Student: The target is barrier-to-autointegration factor 1 from Rhabditida: MSTSVKHREFIGEPMGDKEVTAIAGIGETYGKKLAEKGYDKAYVLLGQFLLLKKDQEIFIDWLKEEVGVSAQHGKNAAACLHEWTEQYM

The starting nanobody is: QVQLQESGGGLVQAGGSLRLSCTTSGLESIALLYSWFRQAPGEEREFVGAILDFNGRTDYADSVKGRFTISRDNAKNTFYLQMNSLKTEDTAVYYCAAMVIPIGPGFPVRQYWGQGTQVTVSS

Tutor: Every structure and binding change here is a computer model's prediction, with none observed experimentally.

Student: Numbering each chain sequentially, the first trial is Phe54Ala in the binder's CDR2, where the ring rests against target Gly38, Tyr39 and Val44. What happens?

Tutor: It is a predicted gain and becomes the incumbent, the design that later trials build on and are compared with. Alanine touches only target Val44, so the ring may have been too bulky here.

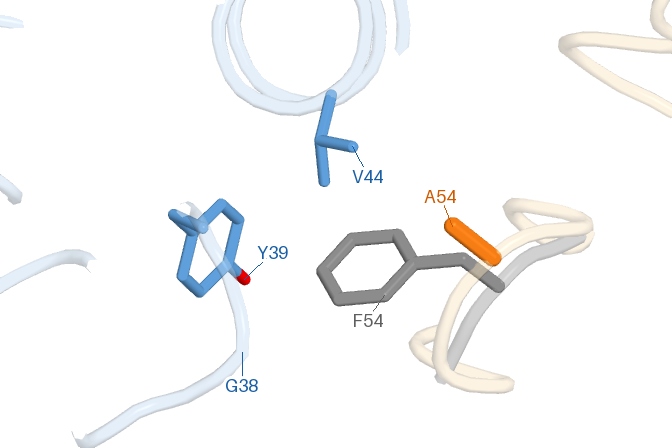
Phe54Ala beside target Gly38, Tyr39 and Val44, with the old side chain gray, the new one orange and target residues blue. Only one of the repeated predictions is pictured each time, with dashes for its possible hydrogen bonds; a bond that most other predictions lack is treated as absent in the text.

Student: And Ile101Leu/Pro108Arg in CDR3? Isoleucine contacts target Met15, and proline grazes target Tyr88.

Tutor: Predicted affinity rises, and both are kept. Leucine reaches target Trp84, arginine lies against Tyr88, and binder Phe107 meets target Pro14. Better packing is plausible, though neither mutation can be credited alone.

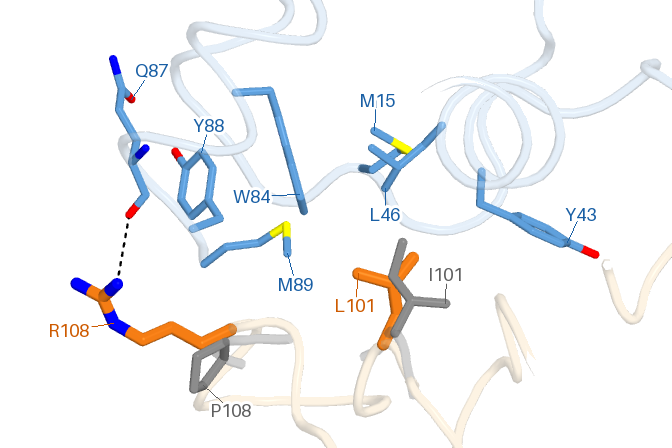
Ile101Leu/Pro108Arg with target Met15, Trp84 and Tyr88.

Student: What about Ile30Leu/Thr58Phe? The CDR1 isoleucine touches target Tyr43, while the CDR2 threonine skims target Leu51.

Tutor: The prediction is essentially unchanged, so the incumbent stays. Each replacement makes much the same contact as its predecessor.

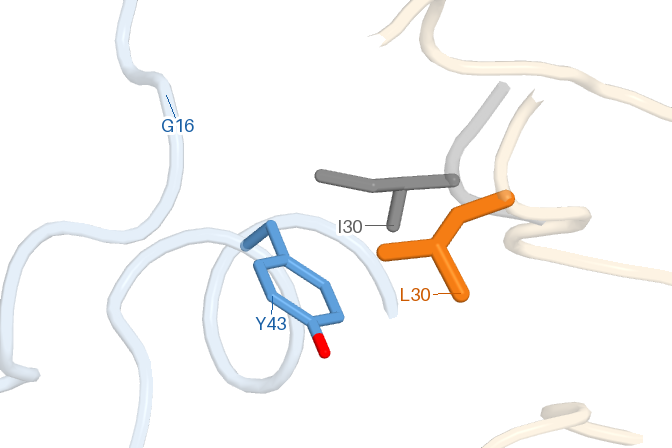
Ile30Leu near target Gly16 and Tyr43.

Student: Binder Leu52, in CDR2, sits against target Tyr39, Gly47 and Gln48. How does Leu52Arg fare?

Tutor: It is a large predicted loss and is dropped. The model cannot place this binder reliably; a long, charged side chain probably fits poorly against that helix.

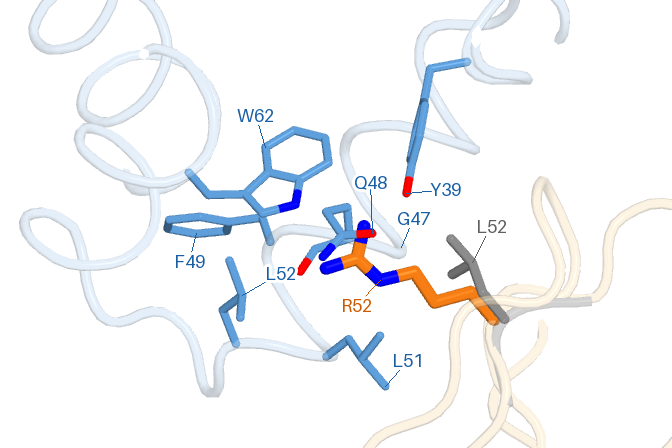
Leu52Arg laid onto the earlier design's pose, near target Tyr39, Gly47 and Gln48.

Student: And Leu52Gln, at that same contact?

Tutor: It is inferior by the score. Glutamine hydrogen-bonds to the backbone of target Val44 and Gln48 but leaves Tyr39. Those bonds apparently cannot replace leucine's nonpolar fit, so leucine stays.

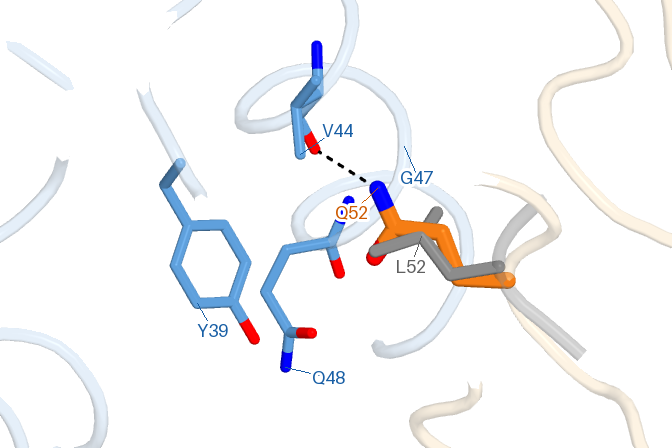
Leu52Gln with target Tyr39, Val44, Gly47 and Gln48.

Student: Next is Leu33Phe/Arg57Tyr. The CDR1 leucine contacts target Leu50 and Leu51; the CDR2 arginine touches target Tyr39 and forms a salt bridge with Glu66.

Tutor: The pair is expected to help and joins the incumbent. Phenylalanine adds target Gly47, while tyrosine meets Gln48, Leu51 and Trp62. Broader nonpolar coverage seems to outweigh losing both that salt bridge and the one between binder Asp59 and target Lys53.

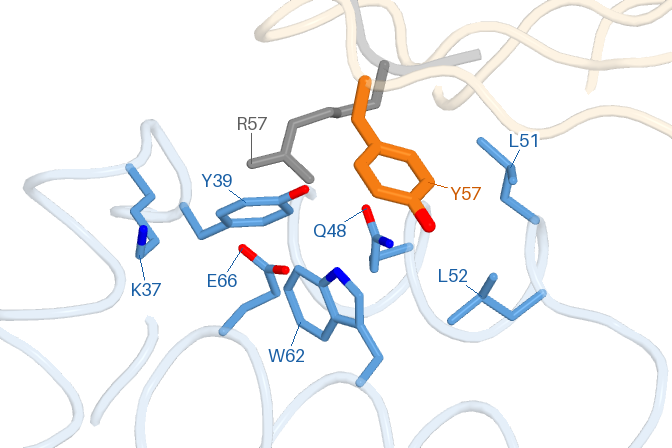
Arg57Tyr with target Gln48, Leu51, Trp62 and Glu66.

Student: What of Ile30Gly/Leu52Gly? Isoleucine contacts target Tyr43, and leucine now covers target Tyr39, Gly47 and Leu51.

Tutor: Predicted affinity falls sharply, and neither is kept. Binder Gly30 has no lasting contact, and Gly52 only brushes target Leu51. Removing the side chains likely leaves gaps and loosens the loops.

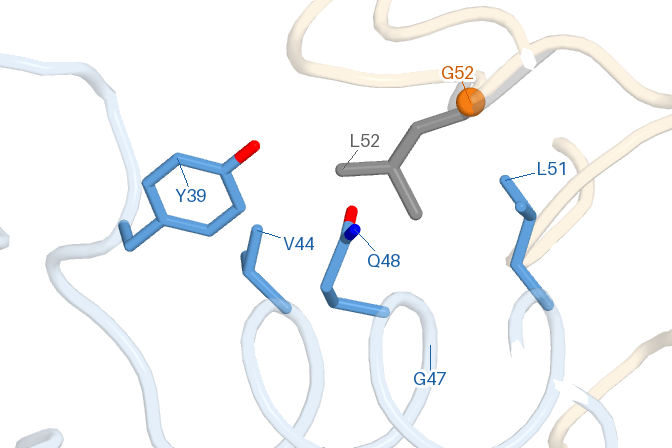
Leu52Gly near target Tyr39, Gly47 and Leu51.

Student: And Ala54His/Val109Ser? Alanine touches target Val44. The CDR3 valine contacts target Trp84 and Met89, with a backbone-to-backbone hydrogen bond to Tyr88.

Tutor: That is a predicted loss, so the incumbent stands. Histidine hydrogen-bonds to target Asp40 and Tyr43, but serine retains only Met89. Losing valine's grip may be the cost, though histidine's bulk could contribute.

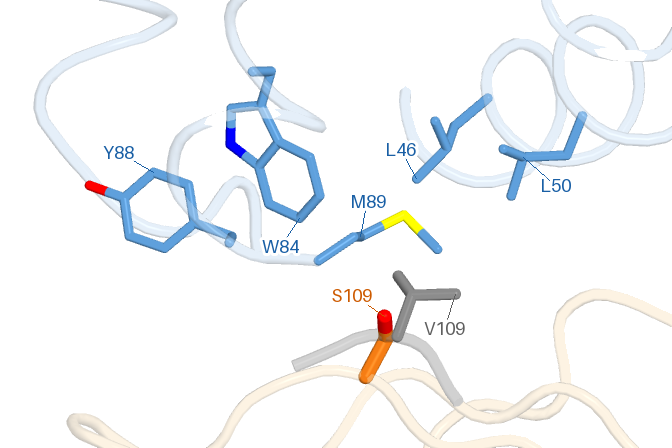
Val109Ser with target Trp84, Tyr88 and Met89.

Student: How about Leu52Ser/Tyr57Ile? Both original residues contact target Leu51, with leucine also against Tyr39 and Gly47, and tyrosine against Gln48 and Trp62.

Tutor: The variant is far inferior by the score and is discarded. No dependable binding arrangement emerges, perhaps because both replacements cover less of that patch.

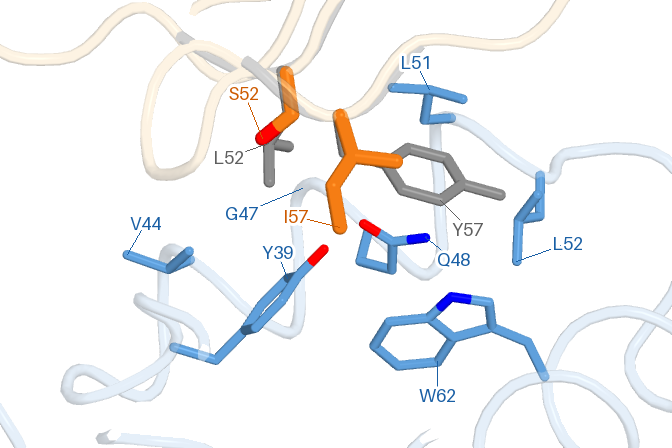
Leu52Ser/Tyr57Ile laid onto the earlier design's pose, near target Gly47, Leu51 and Trp62.

Student: What does Ser29Phe do? This CDR1 serine has no persistent target contact.

Tutor: Predicted affinity holds about level, and the incumbent remains. The ring finds no stable partner either.

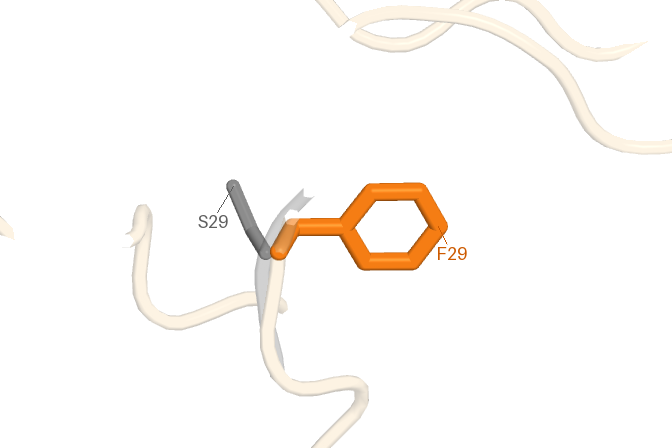
Ser29Phe, with no target residue close enough to draw.

Student: Then Leu52Phe/Leu101Tyr? Binder Leu52 covers target Tyr39, Gly47 and Leu51, while Leu101 lightly touches target Tyr43 and Trp84.

Tutor: It is expected to hurt badly and is set aside. Phenylalanine adds target Val44 and Gln48 but loses Tyr39; tyrosine hydrogen-bonds to the backbone of target Met15 and Gly16. The contacts don't explain the loss, although crowding is possible.

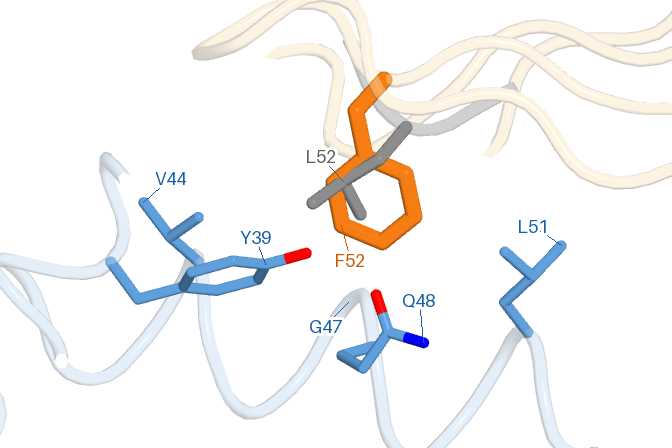
Leu52Phe with target Val44, Gly47, Gln48 and Leu51.

Student: And Tyr34Leu/Tyr57Arg? Binder Tyr34, in CDR1, holds no contact with the target, whereas Tyr57 meets target Gln48, Leu51 and Trp62.

Tutor: A large predicted loss leaves the incumbent in place. Arginine returns to target Tyr39 and Glu66, again suggesting that the salt bridge is worth less than the ring's packing. Binder Leu34 makes no steady contact but might disturb the nanobody's own structure.

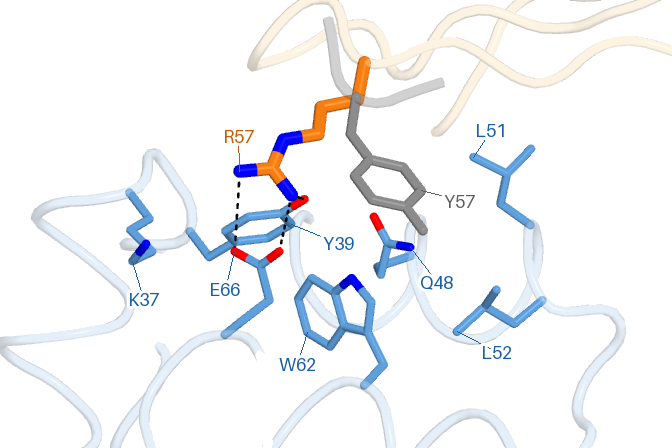
Tyr57Arg with target Tyr39, Leu51, Trp62 and Glu66.

Student: What about Phe33Leu/Ala54Asp? Phenylalanine lies over target Gly47, Leu50 and Leu51, and alanine touches target Val44.

Tutor: Predicted affinity falls steeply, so neither is adopted. Leucine keeps the same partners, but aspartate approaches target Asp40. Charge repulsion is a likely contributor, and binder Leu32 also slips off target Leu46 and Gly47.

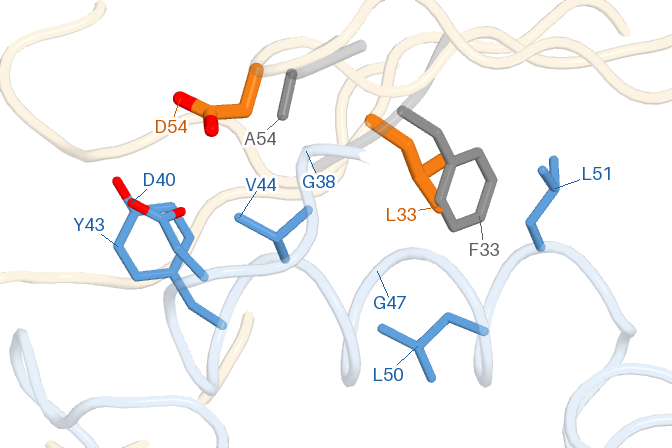
Phe33Leu/Ala54Asp with target Asp40, Val44, Leu50 and Leu51.

Student: And Ala54Gly/Pro102Asp? Alanine has that Val44 contact, while the CDR3 proline has no regular partner on the target.

Tutor: The pair is inferior by the score and isn't kept. Neither new residue holds a contact, and binder Arg108 leaves target Tyr88. Alanine's methyl group may be worth retaining.

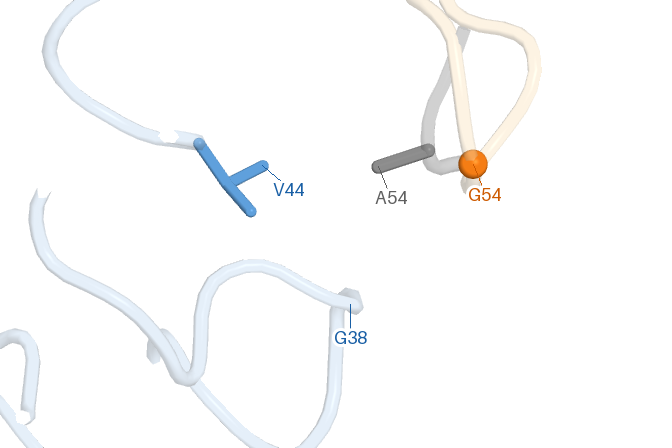
Ala54Gly near target Gly38 and Val44.

Student: How does Asn55Asp/Tyr57Thr fare? The CDR2 asparagine hydrogen-bonds to target Tyr39 and the Lys37 backbone; tyrosine contacts target Gln48, Leu51 and Trp62.

Tutor: It is a heavy predicted loss, with no trustworthy placement, and the incumbent stays. Aspartate lacks asparagine's side-chain hydrogen-bond donor, and threonine lacks the ring's reach. Either could matter.

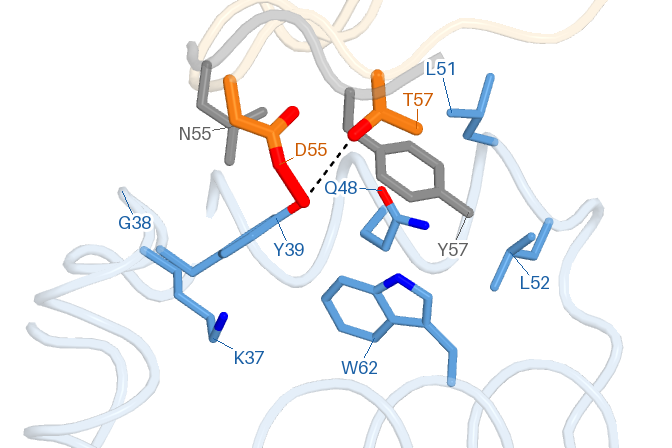
Asn55Asp/Tyr57Thr laid out near target Lys37, Tyr39, Leu51 and Trp62.

Student: What about Ser29Phe/Pro102Asp together? Neither original residue steadily touches the target.

Tutor: The combination is superior by the score and becomes the incumbent. Neither replacement gains a lasting contact, so the interface doesn't explain it. Ser29Phe alone was neutral, but Pro102Asp is untested alone, leaving the credit uncertain.

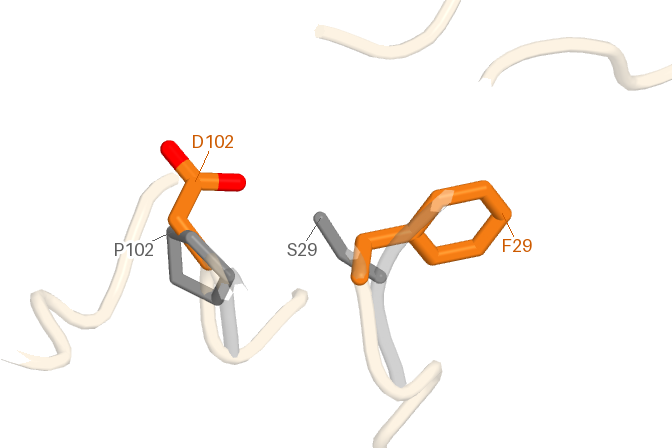
Ser29Phe/Pro102Asp, with no target residue near enough to show.

Student: And Leu32Ile/Leu52Ala? Binder Leu32, in CDR1, contacts target Tyr43 and Gly47; Leu52 covers target Tyr39, Gly47 and Leu51.

Tutor: These are expected to hurt greatly and are rejected. Isoleucine only skims the helix, alanine loses steady contact, and binder Ala50 leaves target Leu51. The nonpolar center probably loosens.

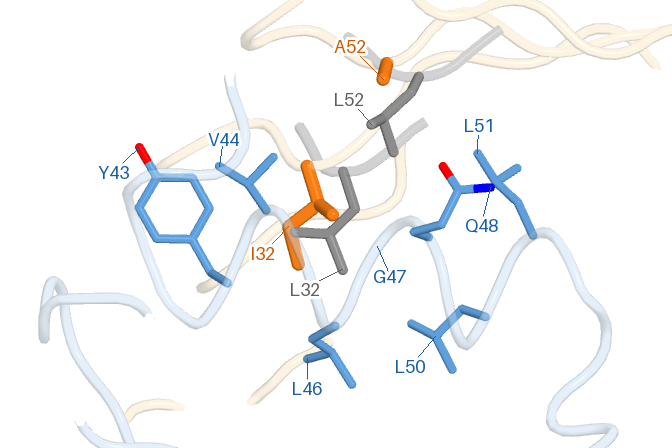
Leu32Ile/Leu52Ala with target Tyr43, Gly47 and Leu51.

Student: What of Leu52Val/Phe107Pro? Leucine has those same partners, and the CDR3 phenylalanine rests against target Pro14 and Gly16.

Tutor: Predicted affinity falls a long way, and the incumbent is retained. Valine contacts target Leu50 instead, while proline just grazes Asp17 and Tyr43. The binder appears to shift, perhaps because both supports shrink.

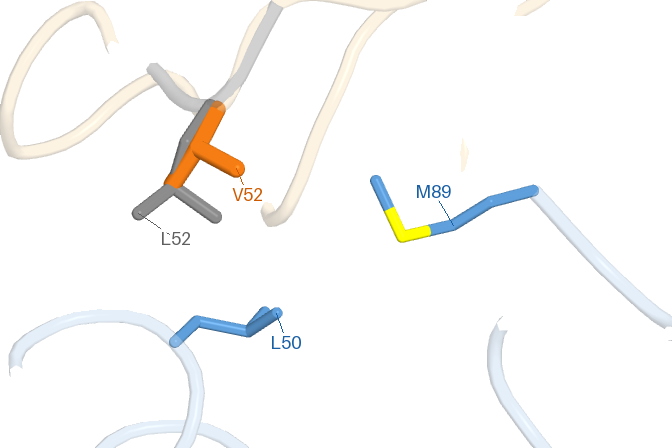
Leu52Val near target Leu50 and Met89, with the old binder laid onto the new pose.

Student: Which design is best overall?

Tutor: The one carrying Ser29Phe/Leu33Phe/Phe54Ala/Arg57Tyr/Ile101Leu/Pro102Asp/Pro108Arg. It is far superior to the start by the score, with a confidently modelled interface: QVQLQESGGGLVQAGGSLRLSCTTSGLEFIALFYSWFRQAPGEEREFVGAILDANGYTDYADSVKGRFTISRDNAKNTFYLQMNSLKTEDTAVYYCAAMVLDIGPGFRVRQYWGQGTQVTVSS

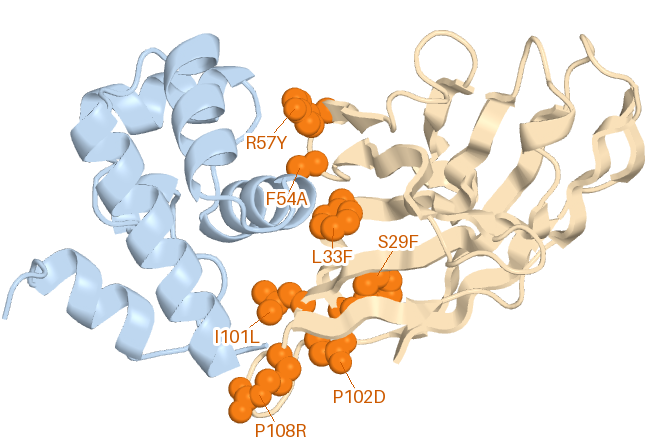
The final complex, target pale blue and binder pale orange, with side chains that differ from the start as orange spheres.

Student: So what does this target want from a binder?

Tutor: The predictions favor close nonpolar coverage of the target helix from Tyr43 to Leu51, supplied by binder Ile30, Leu32, Phe33, Leu52 and Tyr57. Leucine at 52 stands out, since every variant replacing it is predicted to bind more weakly, though most also carry another mutation.

Nearby, they favor a small alanine at binder position 54 against target Val44, and Asn55 hydrogen-bonding to target Lys37 and Tyr39. In CDR3, the favored design sets Phe107 against target Pro14 and Gly16, Arg108 against Tyr88, and nonpolar Val109 against Trp84 and Met89.

They argue against negative charge near target Asp40, shrinking the central hydrophobic side chains, and trading their packing for hydrogen bonds or a salt bridge.